Scientist: The target is the DUF1566 domain-containing protein from Dulem virus 29: MKLTWIENKGVLIEIDGEIPHKFIVFKRDIEEKKDWWDGKKACEDIFCRMTTSQELSIIYENKEEINKLMTENGGEPLKEDFYWSSSEYSYNSAWSQSFSNGSIYRSYGKSDGNYVRPVLAF

The starting antibody Fv, numbered sequentially along each chain, is: VH: EVQLVESGGGLVQPGGSLRLSCAASGFTISSYEMHWVRQAPGKGLEWVAYIYVPILLTSYADSVKGRFTISADTSKNTAYLQMNSLRAEDTAVYYCARDPDEPTDEFILDYWGQGTLVTVSS VL: DIQMTQSPSSLSASVGDRVTITCRASQSINDALAWYQQKPGKAPKLLIYSASTLQSGVPSRFSGSRSGTDFTLTISSLQPEDFATYYCQQALALPLTFGQGTKVEIK

Here is the predicted structure of the unmutated complex.
Amino acid sequence: MKLTWIENKGVLIEIDGEIPHKFIVFKRDIEEKKDWWDGKKACEDIFCRMTTSQELSIIYENKEEINKLMTENGGEPLKEDFYWSSSEYSYNSAWSQSFSNGSIYRSYGKSDGNYVRPVLAF
Amino acid sequence: EVQLVESGGGLVQPGGSLRLSCAASGFTISSYEMHWVRQAPGKGLEWVAYIYVPILLTSYADSVKGRFTISADTSKNTAYLQMNSLRAEDTAVYYCARDPDEPTDEFILDYWGQGTLVTVSS
Amino acid sequence: DIQMTQSPSSLSASVGDRVTITCRASQSINDALAWYQQKPGKAPKLLIYSASTLQSGVPSRFSGSRSGTDFTLTISSLQPEDFATYYCQQALALPLTFGQGTKVEIK
Repeated sequence: MKLTWIENKGVLIEIDGEIPHKFIVFKRDIEEKKDWWDGKKACEDIFCRMTTSQELSIIYENKEEINKLMTENGGEPLKEDFYWSSSEYSYNSAWSQSFSNGSIYRSYGKSDGNYVRPVLAF
Repeated sequence: EVQLVESGGGLVQPGGSLRLSCAASGFTISSYEMHWVRQAPGKGLEWVAYIYVPILLTSYADSVKGRFTISADTSKNTAYLQMNSLRAEDTAVYYCARDPDEPTDEFILDYWGQGTLVTVSS
Repeated sequence: DIQMTQSPSSLSASVGDRVTITCRASQSINDALAWYQQKPGKAPKLLIYSASTLQSGVPSRFSGSRSGTDFTLTISSLQPEDFATYYCQQALALPLTFGQGTKVEIK
């Protein structure tokens, strides 16, 4: 796994494997806690998307280095709070993860507010 | 009748590998969430791994991350736990358990297998 | 991780006794708590979910309750088949976490 700052975008994560996967953790959060639908739309409005739950877990596991790169390069560190994923559990709930302790919730109510860190897809 | 049957346990040396199987009957694992939970001799229960089969979403306890992999083969109605880089502290009875979507959104384990013993010793 | 602190670790009781076992969550988990019974050499069995809802087929002498982050399993009149080890489990978030267990022994 390789982490690289990309000027004006954020932290590129490259995952080696049979099928390489890569995505850019955007340099900042969507500006307020959003319900799930507004968060999804806000990402789309800036030509990004929400993370999947698996991507969110990868970001959490590498939070310290990502935040170091963000701080060093003028990006916004990930907060010690809940973040939305695009992974739905039901019509009214989706997966979310606490970045304070890493706990993963499968049935977080979509009408509640969480932070959103957009990712750039390739 | 819902049944879960674990197999594949045995004696293995530290650093070795084992693959556990959880054969399900009475329900289709493609529609359910599955967990592995272990219990060291004379000790309490420890959650190990989770898979949400419909989208292949996985999660692991910190103690096994990077060493264990949960998977499912829907054509065989079977979940698996691939255990690599085994350590003495992995010695336990390993249970697979079913997590239903009803009647609650909470993570509950309504059916358990009989367990399979894994012993990691020189 | 959400930690579950279960007490007591063991207790001795006679048939007919009222038995109370407690769990405390390290943070709010709402009603997302399950109780399991495990007999020697057997897999755990779900007794109660959502703090107070009995699983189908579980005798009515078992009950669960919540006060804030404190949860209680009560057996109103202990029967011979109830001598076992009991575990609580927070059911809100991964990783799932269990209490340390309470062994209920014959006096």

Colleague: All the structures and binding outcomes here are computer predictions, not measurements.

Scientist: What happens with heavy-chain Y52F in CDR-H2 and light-chain L94F in CDR-L3?

Colleague: That pair is predicted to bind worse. Neither it nor the starting design settles into a reliable pose, so contacts cannot say why.

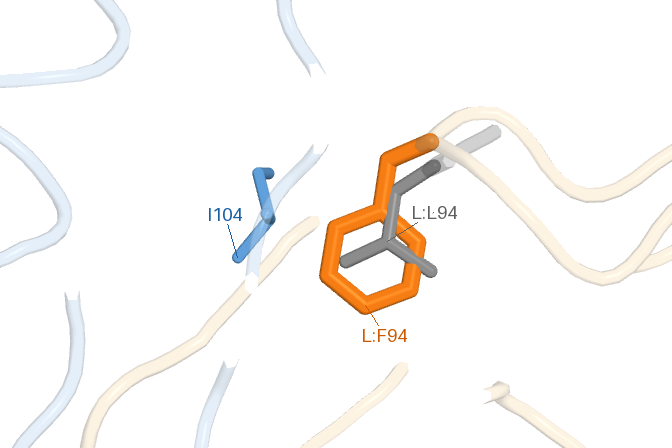
Light-chain L94F near target I104, with the old binder overlaid on the new pose, the old side chain gray, the new orange and target residues blue. Only one of the repeated predictions is pictured each time, with dashes for its possible hydrogen bonds; the text counts only contacts that most of the models share.

Scientist: And heavy-chain I29L with E33P, both in CDR-H1?

Colleague: This design is predicted to bind far better and becomes the incumbent. A credible pose appears, with heavy-chain P33 grazing target R106 and heavy-chain L29 making no consistent contact. With so little direct contact, the benefit may come from loop shape or from removing the glutamate, though this step cannot separate the replacements.

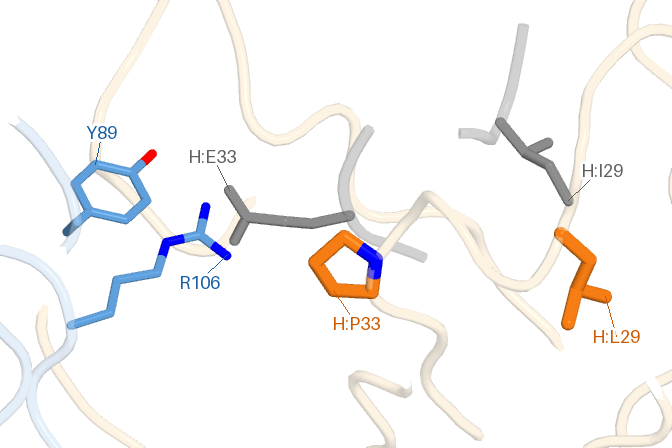
Heavy-chain E33P and I29L with target Y89 and R106.

Scientist: What about heavy-chain L57F in CDR-H2 with light-chain L94E?

Colleague: Predicted binding is far worse. In the incumbent, heavy-chain L57 rests against target W95 and I104, while light-chain L94 touches that same I104 and hydrogen-bonds to it backbone to backbone. Now no dependable pose remains. Extra bulk or a charge could each upset this hydrophobic patch.

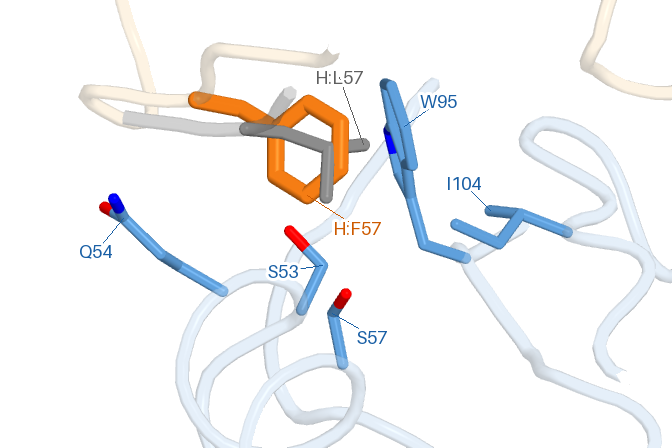
Heavy-chain L57F with target S53, Q54, S57, W95 and I104.

Scientist: Suppose light-chain L94Q is paired with heavy-chain L56I in CDR-H2?

Colleague: They are predicted to bind far worse, with no trustworthy pose. Heavy-chain L56 normally lies against target Q54, and isoleucine branches closer to the backbone. Glutamine, like glutamate, puts a polar group where leucine meets target I104, although both come with a second replacement.

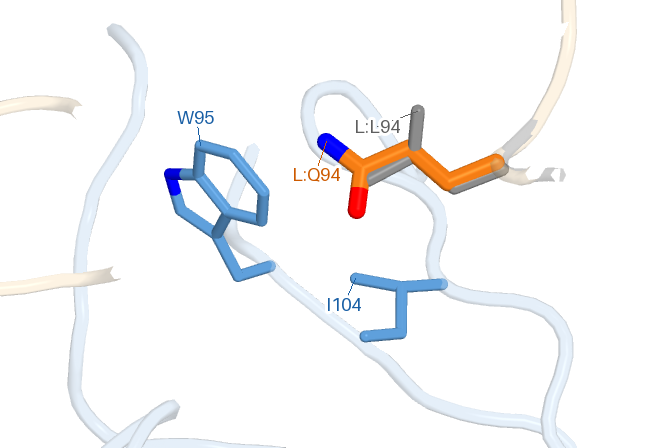
Light-chain L94Q with target W95 and I104.

Scientist: How do heavy-chain F107W in CDR-H3 and light-chain A93P in CDR-L3 fare?

Colleague: Far worse, by prediction, and the pose becomes uncertain. The incumbent's heavy-chain F107 sits against target W95 and R106, and its light-chain A93 against target Y105. Tryptophan may fit poorly, or proline may distort the backbone beside light-chain L94.

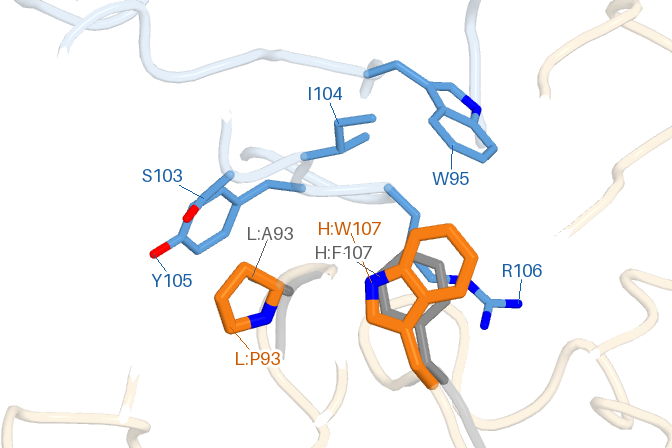
Heavy-chain F107W and light-chain A93P with target W95, S103, I104, Y105 and R106.

Scientist: And light-chain A93Y, with Q27M in CDR-L1?

Colleague: That is predicted to bind about equally well, so the incumbent stays. The tyrosine keeps alanine's contact with target Y105 and reaches target S103, while methionine gives up glutamine's faint touch on target Y105. Heavy-chain I55 gains target S87, but heavy-chain L57 loses target I104. Light-chain position 93 seems to have room for a ring.

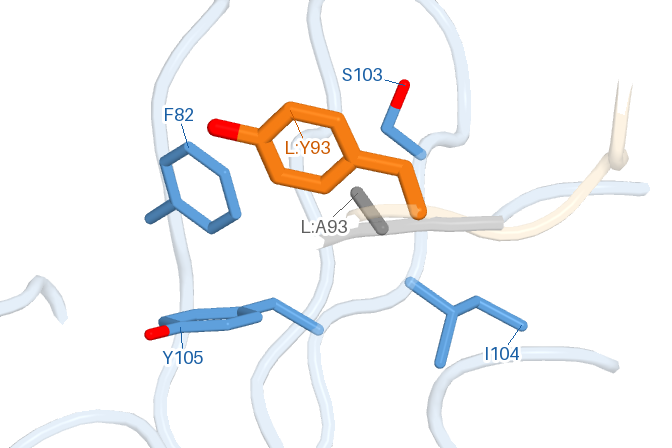
Light-chain A93Y with target F82, S103, I104 and Y105.

Scientist: What does heavy-chain I55P do in CDR-H2?

Colleague: It is predicted to bind worse. Isoleucine leans on target W95, whereas proline holds no lasting contact. Heavy-chain L57 picks up target S53, but both it and light-chain L94 stop packing against target I104, and heavy-chain D105 loses its hydrogen bond to target S107. The disturbance seems to spread beyond one loop.

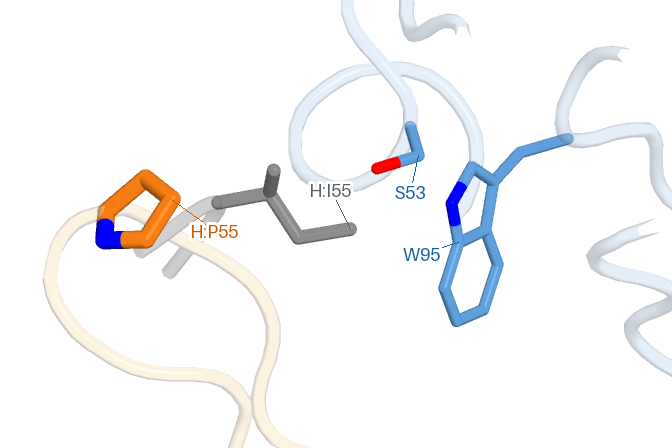
Heavy-chain I55P with target S53 and W95.

Scientist: Then heavy-chain P33L with light-chain P95F in CDR-L3?

Colleague: The model predicts far worse binding and finds no convincing pose. The prolines only brush the target, the heavy-chain one at R106 and the light-chain one at S103. Their value may lie in compactness or loop shape, and either loss could be responsible.

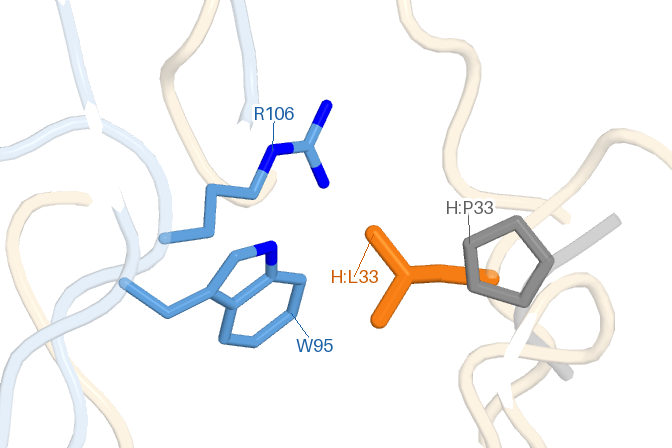
Heavy-chain P33L with target W95 and R106.

Scientist: What about heavy-chain Y52M and L56D together?

Colleague: This version is predicted to bind far worse, again without a settled pose. It removes an aromatic ring from target W95 and swaps the leucine against target Q54 for a short, charged side chain. Both plausibly cost packing.

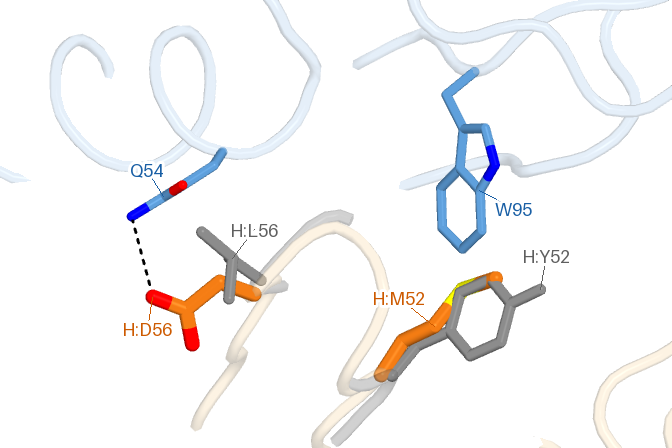
Heavy-chain Y52M and L56D with target Q54 and W95.

Scientist: And heavy-chain L57W with F107I?

Colleague: Binding comes out far worse in the prediction, with no reliable pose. Both original residues touch target W95. One replacement adds bulk near target I104, and the other removes the ring against target R106. Staying hydrophobic is apparently not enough, and shape may matter too.

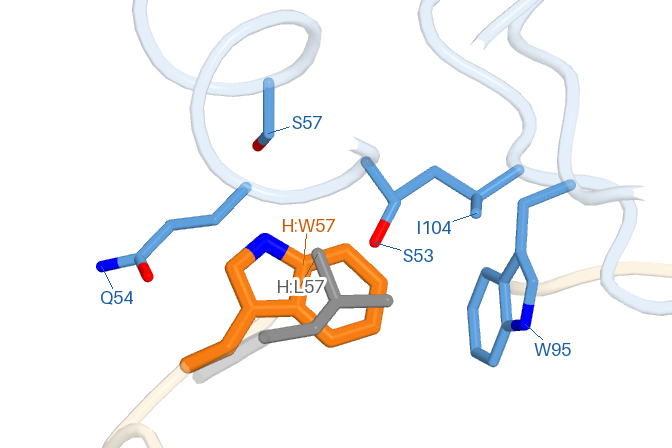
Heavy-chain L57W with target S53, Q54, S57, W95 and I104.

Scientist: How does heavy-chain D99G in CDR-H3 do?

Colleague: It alone is predicted to bind far worse. Aspartate forms a salt bridge with target R106, which glycine cannot, and heavy-chain D105 also loses its backbone hydrogen bond to that arginine. The charge pair probably anchors the loop.

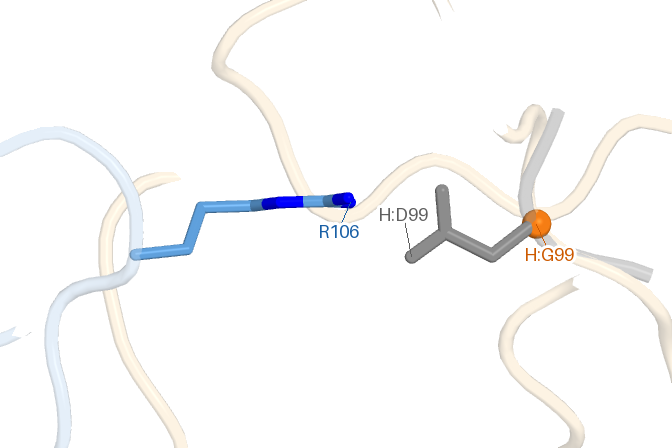
Heavy-chain D99G with target R106.

Scientist: What of heavy-chain I55Y with light-chain L92I in CDR-L3?

Colleague: They are predicted to bind worse. The tyrosine keeps target W95, touches target S87 and hydrogen-bonds to the backbone of target E88, while light-chain position 92 still meets target Y105. However, heavy-chain Y52 loses target W95 and heavy-chain L57 loses target I104. The new contacts may come at the neighbors' expense.

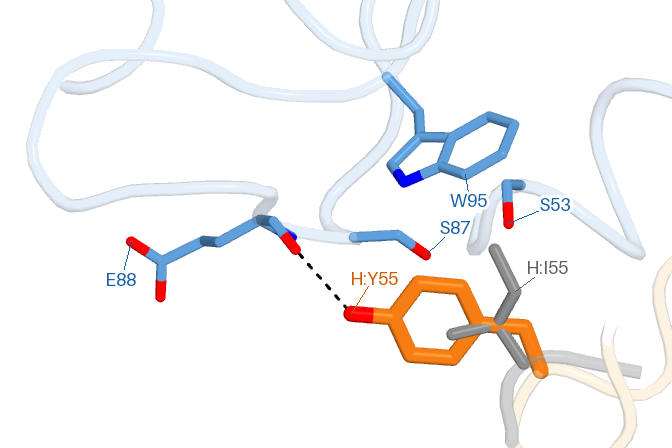
Heavy-chain I55Y with target S53, S87, E88 and W95.

Scientist: And heavy-chain D105P in CDR-H3?

Colleague: This one is predicted to bind better and takes over as incumbent. Proline retains the packing against target Y89 and S107 and the backbone hydrogen bond to target R106, giving up only aspartate's hydrogen bond to target S107. It may stiffen the loop in a suitable shape.

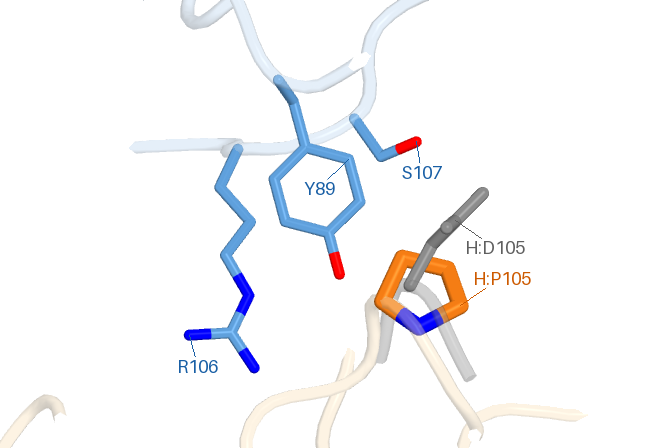
Heavy-chain D105P with target Y89, R106 and S107.

Scientist: What about heavy-chain Y32K in CDR-H1 with I108L in CDR-H3?

Colleague: Predicted binding is better, so both are carried into the new incumbent. Neither position consistently touches the target before or after, so the contacts leave the gain unexplained.

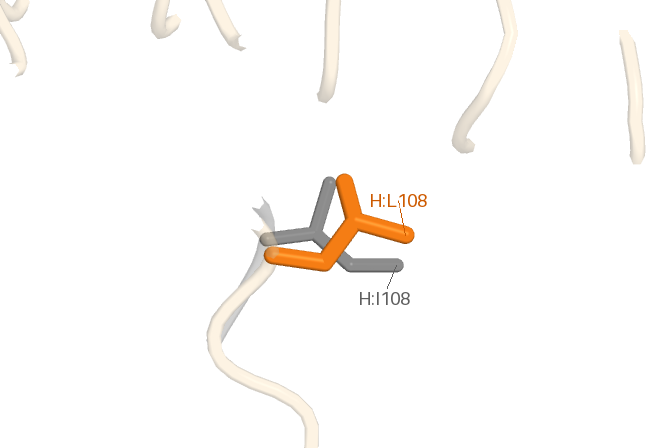
Heavy-chain I108L, with no target residue near enough to draw.

Scientist: And heavy-chain P33E with P103E in CDR-H3?

Colleague: That combination is predicted to bind far worse. Where proline grazes target R106, heavy-chain E33 forms a salt bridge, and it also packs against and hydrogen-bonds to target Y89. Heavy-chain Y52 gains target Y89 too. Yet heavy-chain I55 loses target S87 and W95, and heavy-chain L56 no longer rests on target Q54. Heavy-chain position 103 has no stable contact either way.

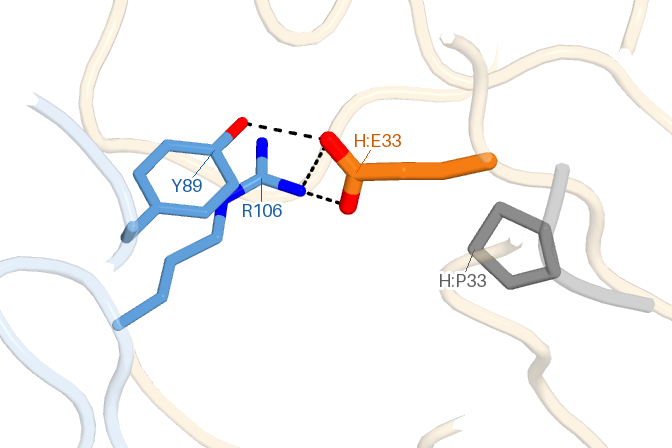
Heavy-chain P33E with target Y89 and R106.

Scientist: What does heavy-chain D99E do?

Colleague: It is predicted to bind worse. The salt bridge to target R106 survives, and heavy-chain T104 gains a backbone hydrogen bond to that arginine. But heavy-chain D101 loses its own salt bridge there and its backbone hydrogen bond to target Y89, while heavy-chain K65 comes off target E61. Given the glycine result, this position seems to need both aspartate's charge and its short reach.

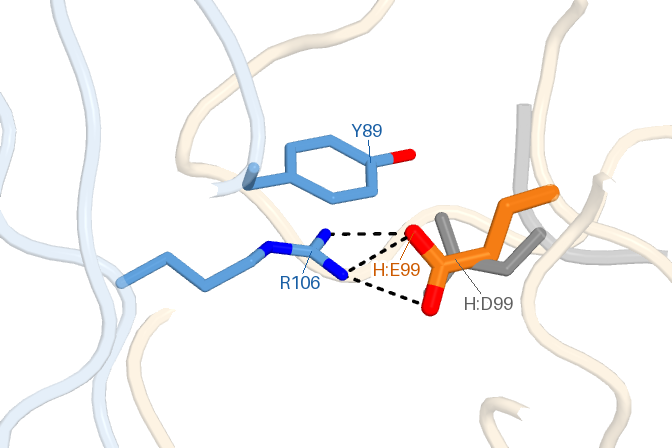
Heavy-chain D99E with target Y89 and R106, the old binder overlaid on the new pose.

Scientist: And heavy-chain P33E by itself?

Colleague: Alone, it is still predicted to bind far worse. Glutamate again engages target Y89 and R106, and heavy-chain I55 again loses target S87 and W95. A backbone hydrogen bond to target Q54 shifts from heavy-chain L56 to I55. The added salt bridge seemingly comes with displaced CDR-H2 packing, which also suggests that E33P contributes to the earlier gain.

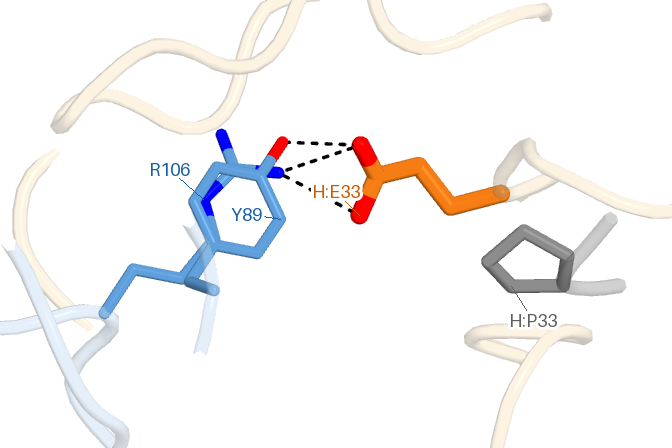
Heavy-chain P33E with target Y89 and R106.

Scientist: Which design is best overall?

Colleague: The incumbent with heavy-chain I29L, Y32K, E33P, D105P and I108L. It has a confidently modelled interface and is predicted to bind far better than the start: VH: EVQLVESGGGLVQPGGSLRLSCAASGFTLSSKPMHWVRQAPGKGLEWVAYIYVPILLTSYADSVKGRFTISADTSKNTAYLQMNSLRAEDTAVYYCARDPDEPTPEFLLDYWGQGTLVTVSS VL: DIQMTQSPSSLSASVGDRVTITCRASQSINDALAWYQQKPGKAPKLLIYSASTLQSGVPSRFSGSRSGTDFTLTISSLQPEDFATYYCQQALALPLTFGQGTKVEIK

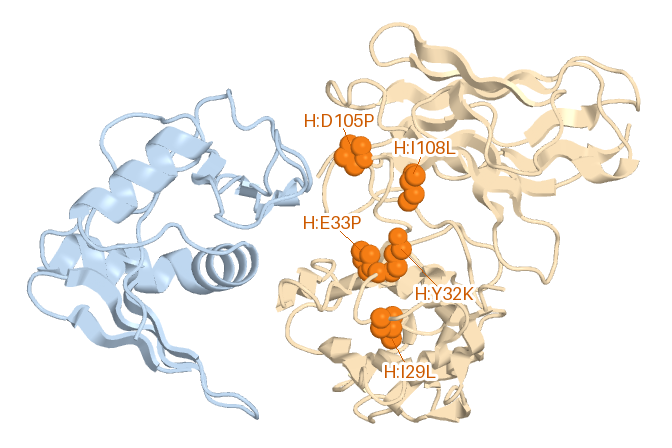
The final complex, with the target pale blue, the binder pale orange and side chains that differ from the start as orange spheres.

Scientist: So what does this target want from a binder?

Colleague: The predictions favor closely fitted hydrophobic packing around target W95, from heavy-chain Y50, Y52, I55, L57 and F107, with heavy-chain L56 against target Q54. Light-chain L92, A93 and L94 line the target strand at I104 and Y105, with leucine at 94 adding a backbone hydrogen bond. Target R106 is best met by short acidic side chains at heavy-chain 99 and 101, and framework heavy-chain K65 pairs with target E61. Proline is favored at heavy-chain 33 and 105.

The predictions disfavor glutamate at heavy-chain 33, glycine or glutamate at heavy-chain 99, and proline at heavy-chain 55. Large aromatics at heavy-chain 57 and polar residues at light-chain 94 also look risky, though that evidence comes only from paired replacements. A new hydrogen bond or salt bridge seems a poor trade when it costs packing on target W95.